# Mutating a nanobody against the archaeal protein TES1_1155

The surface this nanobody covered lay in the C-terminal half of TES1_1155, a DNA-binding protein from Archaea. It comprised two helical stretches and the loop between them, mixing aliphatic side chains with glutamines and charged residues. All structures and binding effects here came from computation, not experiment.

Target sequence: MAEDIEEIRKRKLMELQRRLAEQQKAEEEAARQQAELEAQIQAILRRILTPEARERLARVKLVRPELAQQVELILVQLYQTGQIREKIDDMKLKKILAQIDARTRREFRIKW

Starting nanobody: EVQLVESGGGLVQAGGSLRLSCVASGISLDDNWTAWYRQPPGNERDWVATILLGIEFYADSVKGRFTVSRDNAKNTLYLQMNSLEPEDTATYYCWDGSHSIWGQGTLVTVSS

In silico complex, binder last:
Amino acid sequence: MAEDIEEIRKRKLMELQRRLAEQQKAEEEAARQQAELEAQIQAILRRILTPEARERLARVKLVRPELAQQVELILVQLYQTGQIREKIDDMKLKKILAQIDARTRREFRIKW
Amino acid sequence: EVQLVESGGGLVQAGGSLRLSCVASGISLDDNWTAWYRQPPGNERDWVATILLGIEFYADSVKGRFTVSRDNAKNTLYLQMNSLEPEDTATYYCWDGSHSIWGQGTLVTVSS
Repeated sequence: MAEDIEEIRKRKLMELQRRLAEQQKAEEEAARQQAELEAQIQAILRRILTPEARERLARVKLVRPELAQQVELILVQLYQTGQIREKIDDMKLKKILAQIDARTRREFRIKW
Repeated sequence: EVQLVESGGGLVQAGGSLRLSCVASGISLDDNWTAWYRQPPGNERDWVATILLGIEFYADSVKGRFTVSRDNAKNTLYLQMNSLEPEDTATYYCWDGSHSIWGQGTLVTVSS
């Protein structure tokens, strides 16, 4: 009977350790898939943005990651639909950022 | 029911101008991702111009000669084509990216 309590305690500890390992494995796989997606996005951006535009987007991503992500999605979609034939320069990227930023700020004000 | 209907095509002499219209019903073109494509006789459909968030993109072959615009009050996308060349002969299609729909096309023939 004393054996039952200690054995139950050991089984519960092993079960917890197993669940933590499974969770860690799932987290590692999700992180790998996200890194692969990000690498694909960055490869497209290198093809369609001038170096100056890429630097600007990288700076925006540090301060406003949600804004940068919206811009990256739009640019990838334009590339995938064949609607970009020449690289987007810094001037045009600034316009895209400004347009999306303006919509984000309008939505923020409306929630007030 | 969502529809895009192009109009304004026809026969024009080289060097001439023509304005195409694309009237949308069942959707609003306001802030939509919309574009013009063209299919020359015997060739694949090729991208011409895009409006996205008020920002205009053009294929190199039409840059400086064609202008895309939108009239939100009429729910209409326009393509102003100037300095037309025989190579511009094609069926022109309106495309909406939000719903992935095409119009039926309007034929433009540019004679030498």

Numbering is sequential along each chain, not an antibody scheme. Every mutation was in the binder, and each step was compared with the parent sequence, meaning the best design up to then.

## Step 1: L53Y

L53Y was predicted to leave the binder holding the target more tightly. Leu53, in CDR2, had rested against the target's Gln99, Ile100 and Arg103. Tyrosine kept those partners and reached Ile74, suggesting that a broad ring covered this partly nonpolar patch better. The mutation was carried forward.

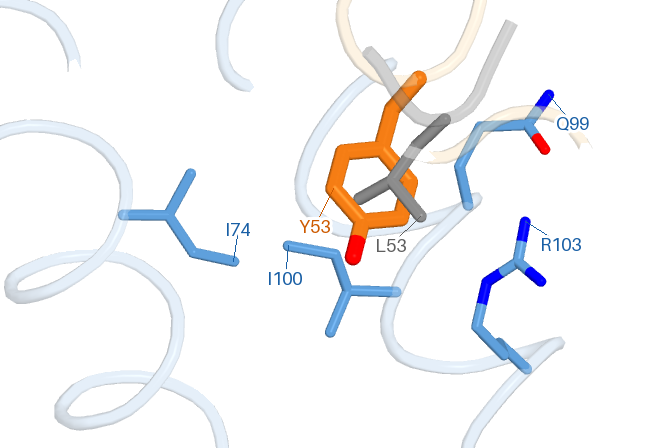
L53Y beside target Ile74, Gln99, Ile100 and Arg103, with the old side chain gray, the new one orange and target residues blue. Here and below, any dashes link polar atoms that lie close in one sampled model; the description keeps to bonds found in a majority of the models.

## Step 2: W33I

Compared with the parent sequence, W33I showed a large loss of predicted affinity. Trp33, in CDR1, had lain against the target's Gln77, Leu78 and Gln83, hydrogen bonding to the last. Isoleucine, smaller and unable to donate that bond, yielded no reliable model of the complex.

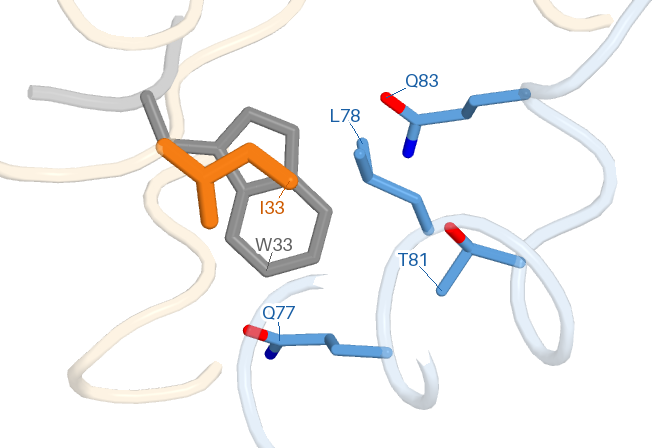
W33I near target Gln77, Leu78, Thr81 and Gln83.

## Step 3: D31F/N32S

For D31F/N32S, the computed consequence was a gain in binding. In CDR1, Asp31's backbone had hydrogen bonded to the target's Arg103, whereas Phe31 found no lasting partner. Ser32 preserved Asn32's hydrogen bond to that arginine, and the binder's Trp33 gained contact with target Ile74. Neither mutation could be credited alone, and both joined the parent sequence.

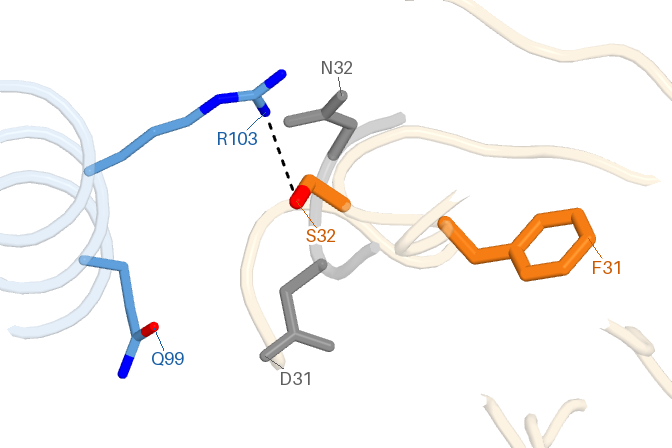
D31F/N32S near target Gln99 and Arg103.

## Step 4: W33S

W33S greatly weakened predicted binding. Tryptophan had spanned the target's Ile74, Gln77, Leu78 and Gln83, and with serine no trustworthy binding arrangement emerged. A small hydroxyl side chain apparently could not replace the indole's surface.

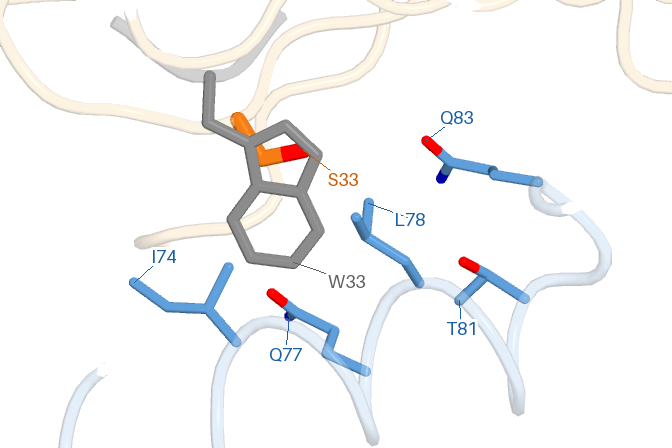
W33S near target Ile74, Gln77, Leu78 and Gln83.

## Step 5: Y53L

The predicted effect of reverting with Y53L was strongly unfavorable. Leucine retained tyrosine's contacts with target Gln99 and Ile100 and added Ile74, so local contacts did not explain the drop. Elsewhere, the binder's Trp33 lost Ile74 and its Asp30 switched salt-bridge partners from Arg103 to Arg106, hinting at a shifted fit.

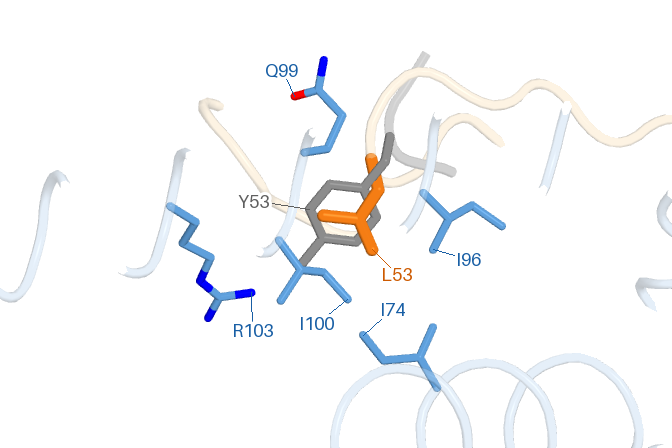
Y53L among target Ile74, Gln99, Ile100 and Arg103.

## Step 6: A35S

With A35S, the binder was predicted to bind more tightly. Alanine and serine alike only grazed the target's Gln83 from the end of CDR1, so any benefit seemed indirect. The binder's Trp47 gained a hydrogen bond to Gln83 as Trp33 lost its own, while Leu52 picked up target Ile96 and Phe57 picked up Leu78. Ser35 was kept.

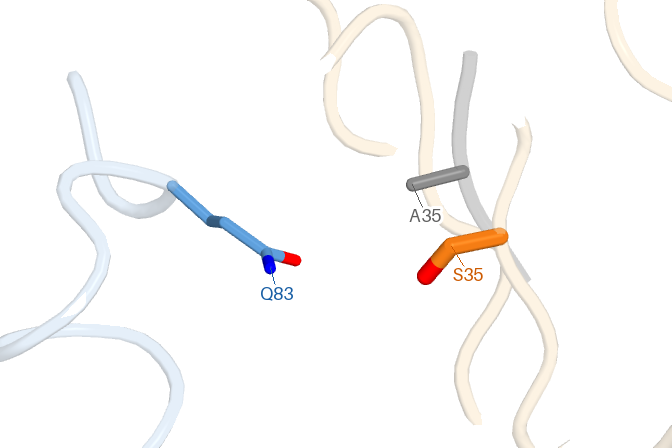
A35S beside target Gln83.

## Step 7: L52F

Against the updated parent sequence, L52F showed a steep fall in modelled affinity. Leu52, in CDR2, had bridged the target's two helical stretches through Ile74 and Ile96. Phenylalanine exchanged Ile96 for Leu78, and the binder's Tyr37 lost its hydrogen bond to Gln83. The rigid ring may have been too bulky for this spot.

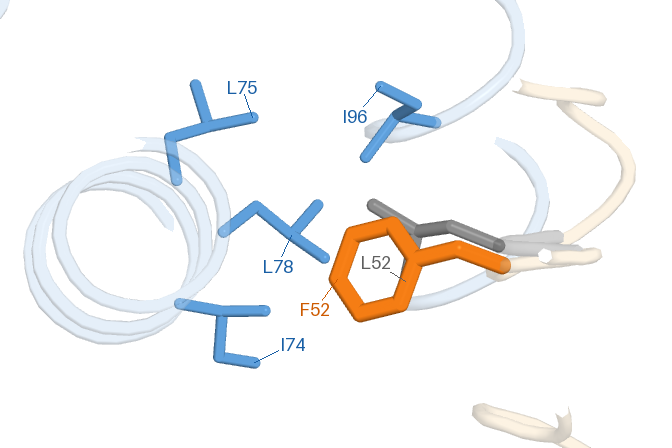
L52F among target Ile74, Leu75, Leu78 and Ile96.

## Step 8: W33P/Y53L

W33P/Y53L came with a large computed loss of binding. Trp33 had covered target Ile74, Gln77 and Leu78, while Tyr53 had covered Ile96, Gln99 and Ile100 and hydrogen bonded to Arg103. Without both rings, the complex could not be modelled with confidence. Proline's own share of the loss could not be separated.

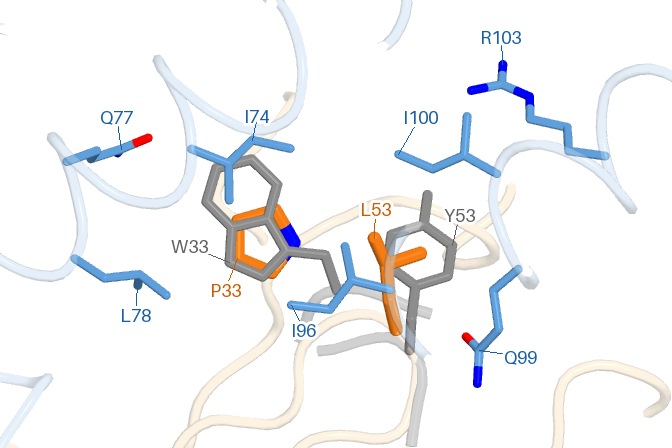
W33P/Y53L with target Ile74, Gln77, Leu78, Ile96, Gln99, Ile100 and Arg103.

## Step 9: S98L

S98L left predicted binding essentially unchanged. This CDR3 position only brushed the target's Arg103 with either side chain, so the added hydrophobic surface presumably had little to bury against. The parent sequence kept serine.

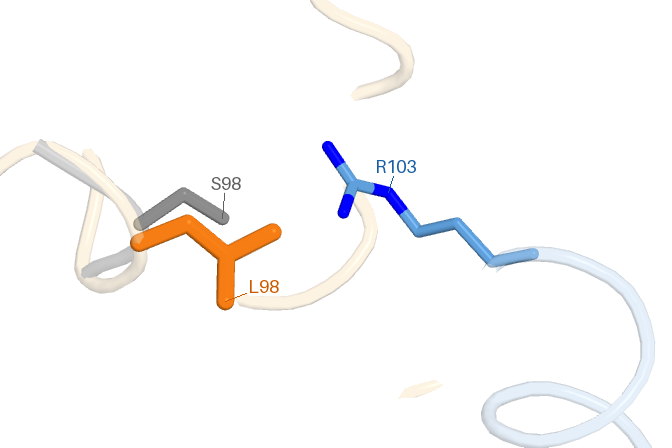
S98L near target Arg103.

## Step 10: W33L

The computed effect of W33L was highly unfavorable. Leucine held on to target Leu78 but lost tryptophan's contacts with Ile74 and Gln77, and the salt bridge from binder Asp30 to Arg103 disappeared. As with isoleucine, being hydrophobic seemed insufficient without the indole's breadth.

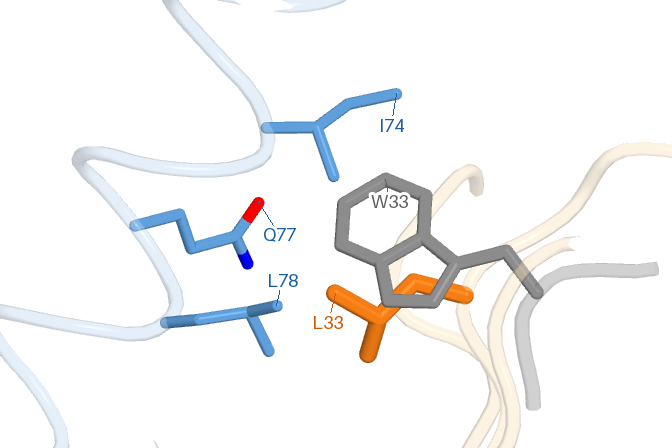
W33L beside target Ile74, Gln77 and Leu78.

## Step 11: S32T/F57Y

S32T/F57Y was expected to leave the binder holding on far less tightly. Ser32 had by then only skimmed the target's Arg103, and threonine made no stable contact. In CDR2, Phe57 had nestled against target Leu78 and Ile88. Tyrosine instead lay along Gln83, Ile84 and Arg85, hydrogen bonding to the Glu86 backbone. Its hydroxyl may have drawn the ring away from nonpolar partners, though either mutation could have caused the loss.

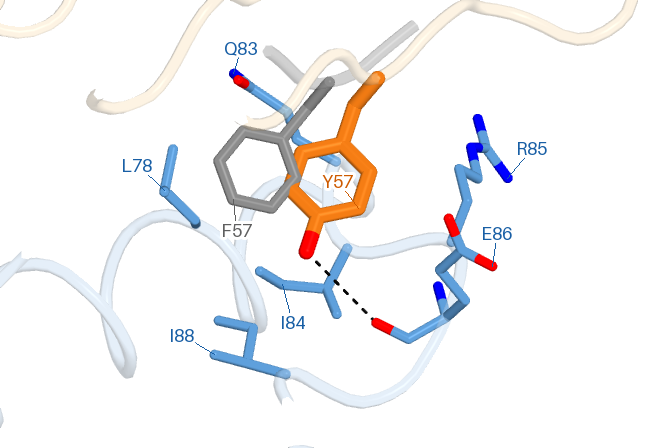
F57Y among target Leu78, Gln83, Ile84, Arg85, Glu86 and Ile88.

## Step 12: F57L/S98Y

Relative to the parent sequence, F57L/S98Y showed much lower predicted affinity. Leu57 gave up target Leu78 and Ile88 for Gln83, while Tyr98 leaned on Arg103, which serine had hardly reached. Lost hydrophobic packing was a plausible cause, but the pair did not isolate it.

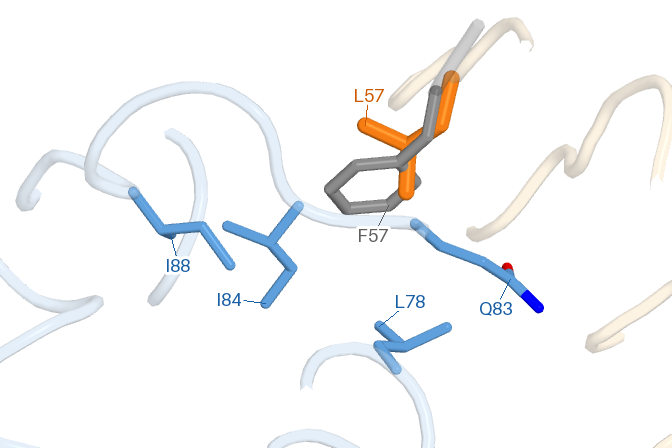
F57L near target Leu78, Gln83, Ile84 and Ile88.

## Step 13: D30L

For D30L, the modelled result was a major loss of binding. Asp30, in CDR1, had formed a salt bridge with the target's Arg103, and leucine made no persistent contact. The binder's Phe31 settled against Arg103 and Arg106, while its Trp33 lost Leu78. Packing against the arginines apparently did not substitute for charge pairing.

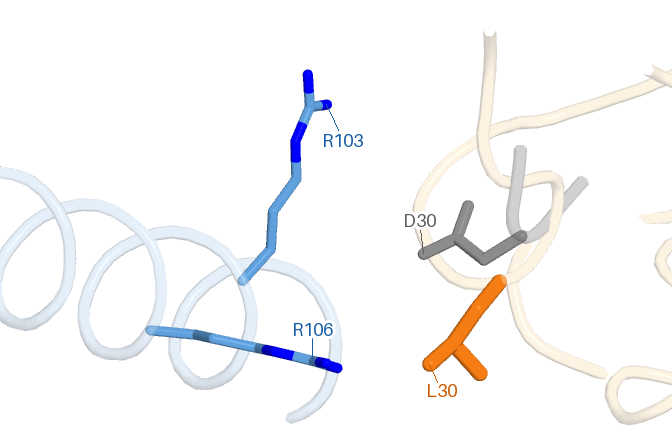
D30L near target Arg103 and Arg106.

## Step 14: F57M

F57M sharply weakened computed binding. Methionine kept target Leu78 and touched Gln83 but lost Ile88, and the binder's Asp30 again lost its salt bridge. As a single mutation, it suggested that a flexible chain could not fill the space occupied by the phenyl ring.

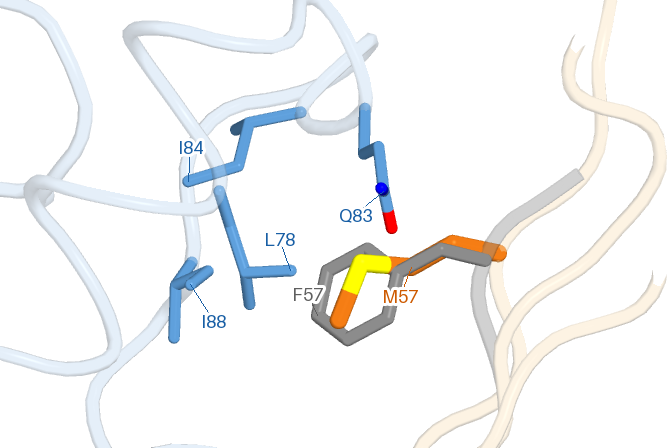
F57M among target Leu78, Gln83, Ile84 and Ile88.

## Step 15: D30G/Y53L

D30G/Y53L was predicted to be very unfavorable for binding. It removed two partners of the target's Arg103, the Asp30 carboxylate and the hydrogen-bonding Tyr53, and no dependable complex was obtained. Glycine's contribution remained unclear.

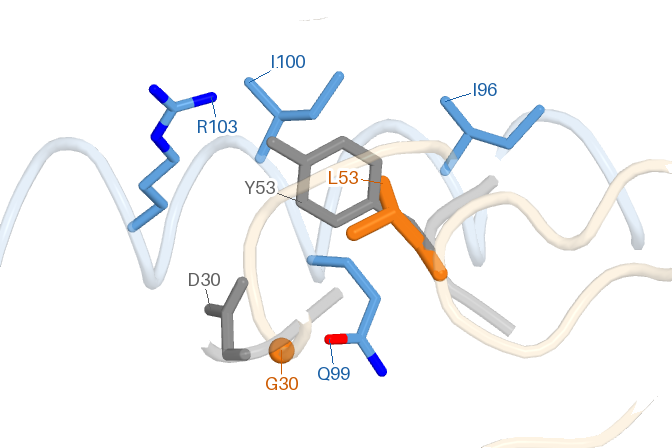
D30G/Y53L near target Ile96, Gln99, Ile100 and Arg103.

## Step 16: Y53L

Y53L alone, now in the Ser35 background, was predicted to leave the binder bound much less tightly. Tyrosine had combined packing on target Ile96, Gln99 and Ile100 with a hydrogen bond to Arg103, and leucine gave no convincing placement. This reversion could by itself have accounted for the losses in steps 8 and 15.

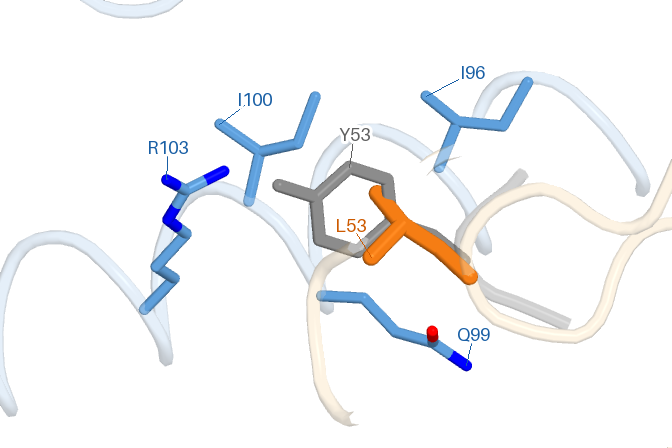
Y53L beside target Ile96, Gln99, Ile100 and Arg103.

## Step 17: F57S/W95K

Next to the parent sequence, F57S/W95K showed a large drop in expected affinity. Ser57 traded packing on target Leu78 and Ile88 for a hydrogen bond to the Gln83 backbone. In CDR3, Trp95 had only grazed target Gln77, and lysine made no consistent contact. The mutations could not be weighed separately, but serine, like every replacement for Phe57, missed Ile88.

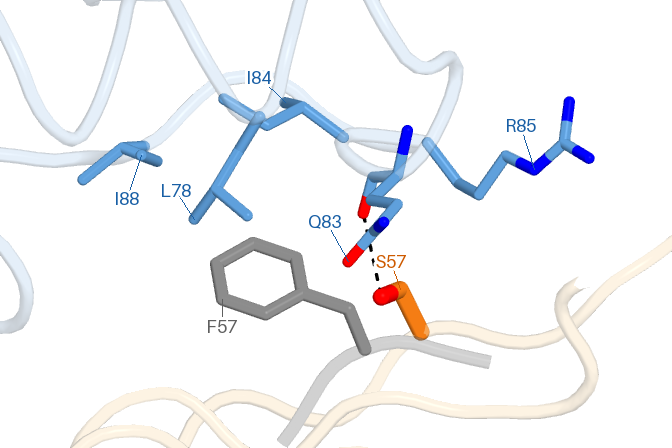
F57S near target Leu78, Gln83, Ile84, Arg85 and Ile88.

## The resulting design

The best design came from step 6 and carried D31F/N32S/A35S/L53Y. Its interface was modelled with confidence, and it was predicted to bind far better than the starting nanobody.

Final sequence: EVQLVESGGGLVQAGGSLRLSCVASGISLDFSWTSWYRQPPGNERDWVATILYGIEFYADSVKGRFTVSRDNAKNTLYLQMNSLEPEDTATYYCWDGSHSIWGQGTLVTVSS

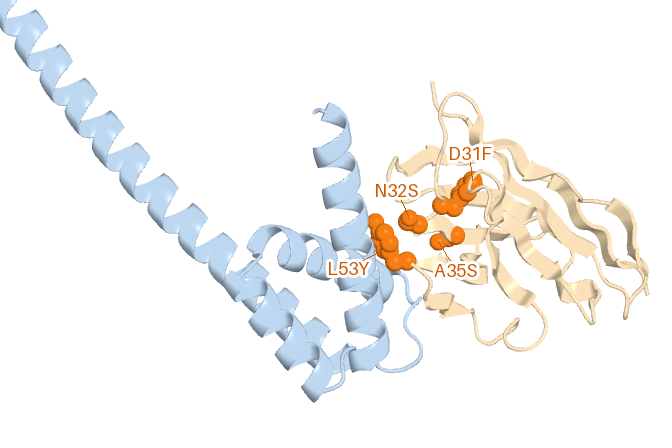
The whole final complex, with the target pale blue, the binder pale orange and side chains that differ from the start as orange spheres.

## What this target wanted from a binder

The predictions favored three aromatic side chains on the binder: Trp33 across target Ile74, Gln77 and Leu78; Tyr53 over Ile96, Gln99 and Ile100, with a hydrogen bond to Arg103; and Phe57 against Leu78 and Ile88. Among them, the binder's Leu52 bridged Ile74 and Ile96, and its Ile55 lay against Lys92, Lys95 and Ile96.

Polar contacts framed this core. An acidic residue was favored at binder position 30, opposite Arg103, and serine over alanine at 35. The binder's Tyr37, Trp47 and Thr50 hydrogen bonded to Gln83, while its Asp60 and Lys63 paired with Arg85 and Glu86, though none of these five was mutated.

The predictions argued against shrinking any of the three aromatics, enlarging Leu52 to phenylalanine or making position 30 hydrophobic. Leucine at the peripheral position 98 offered no computed benefit.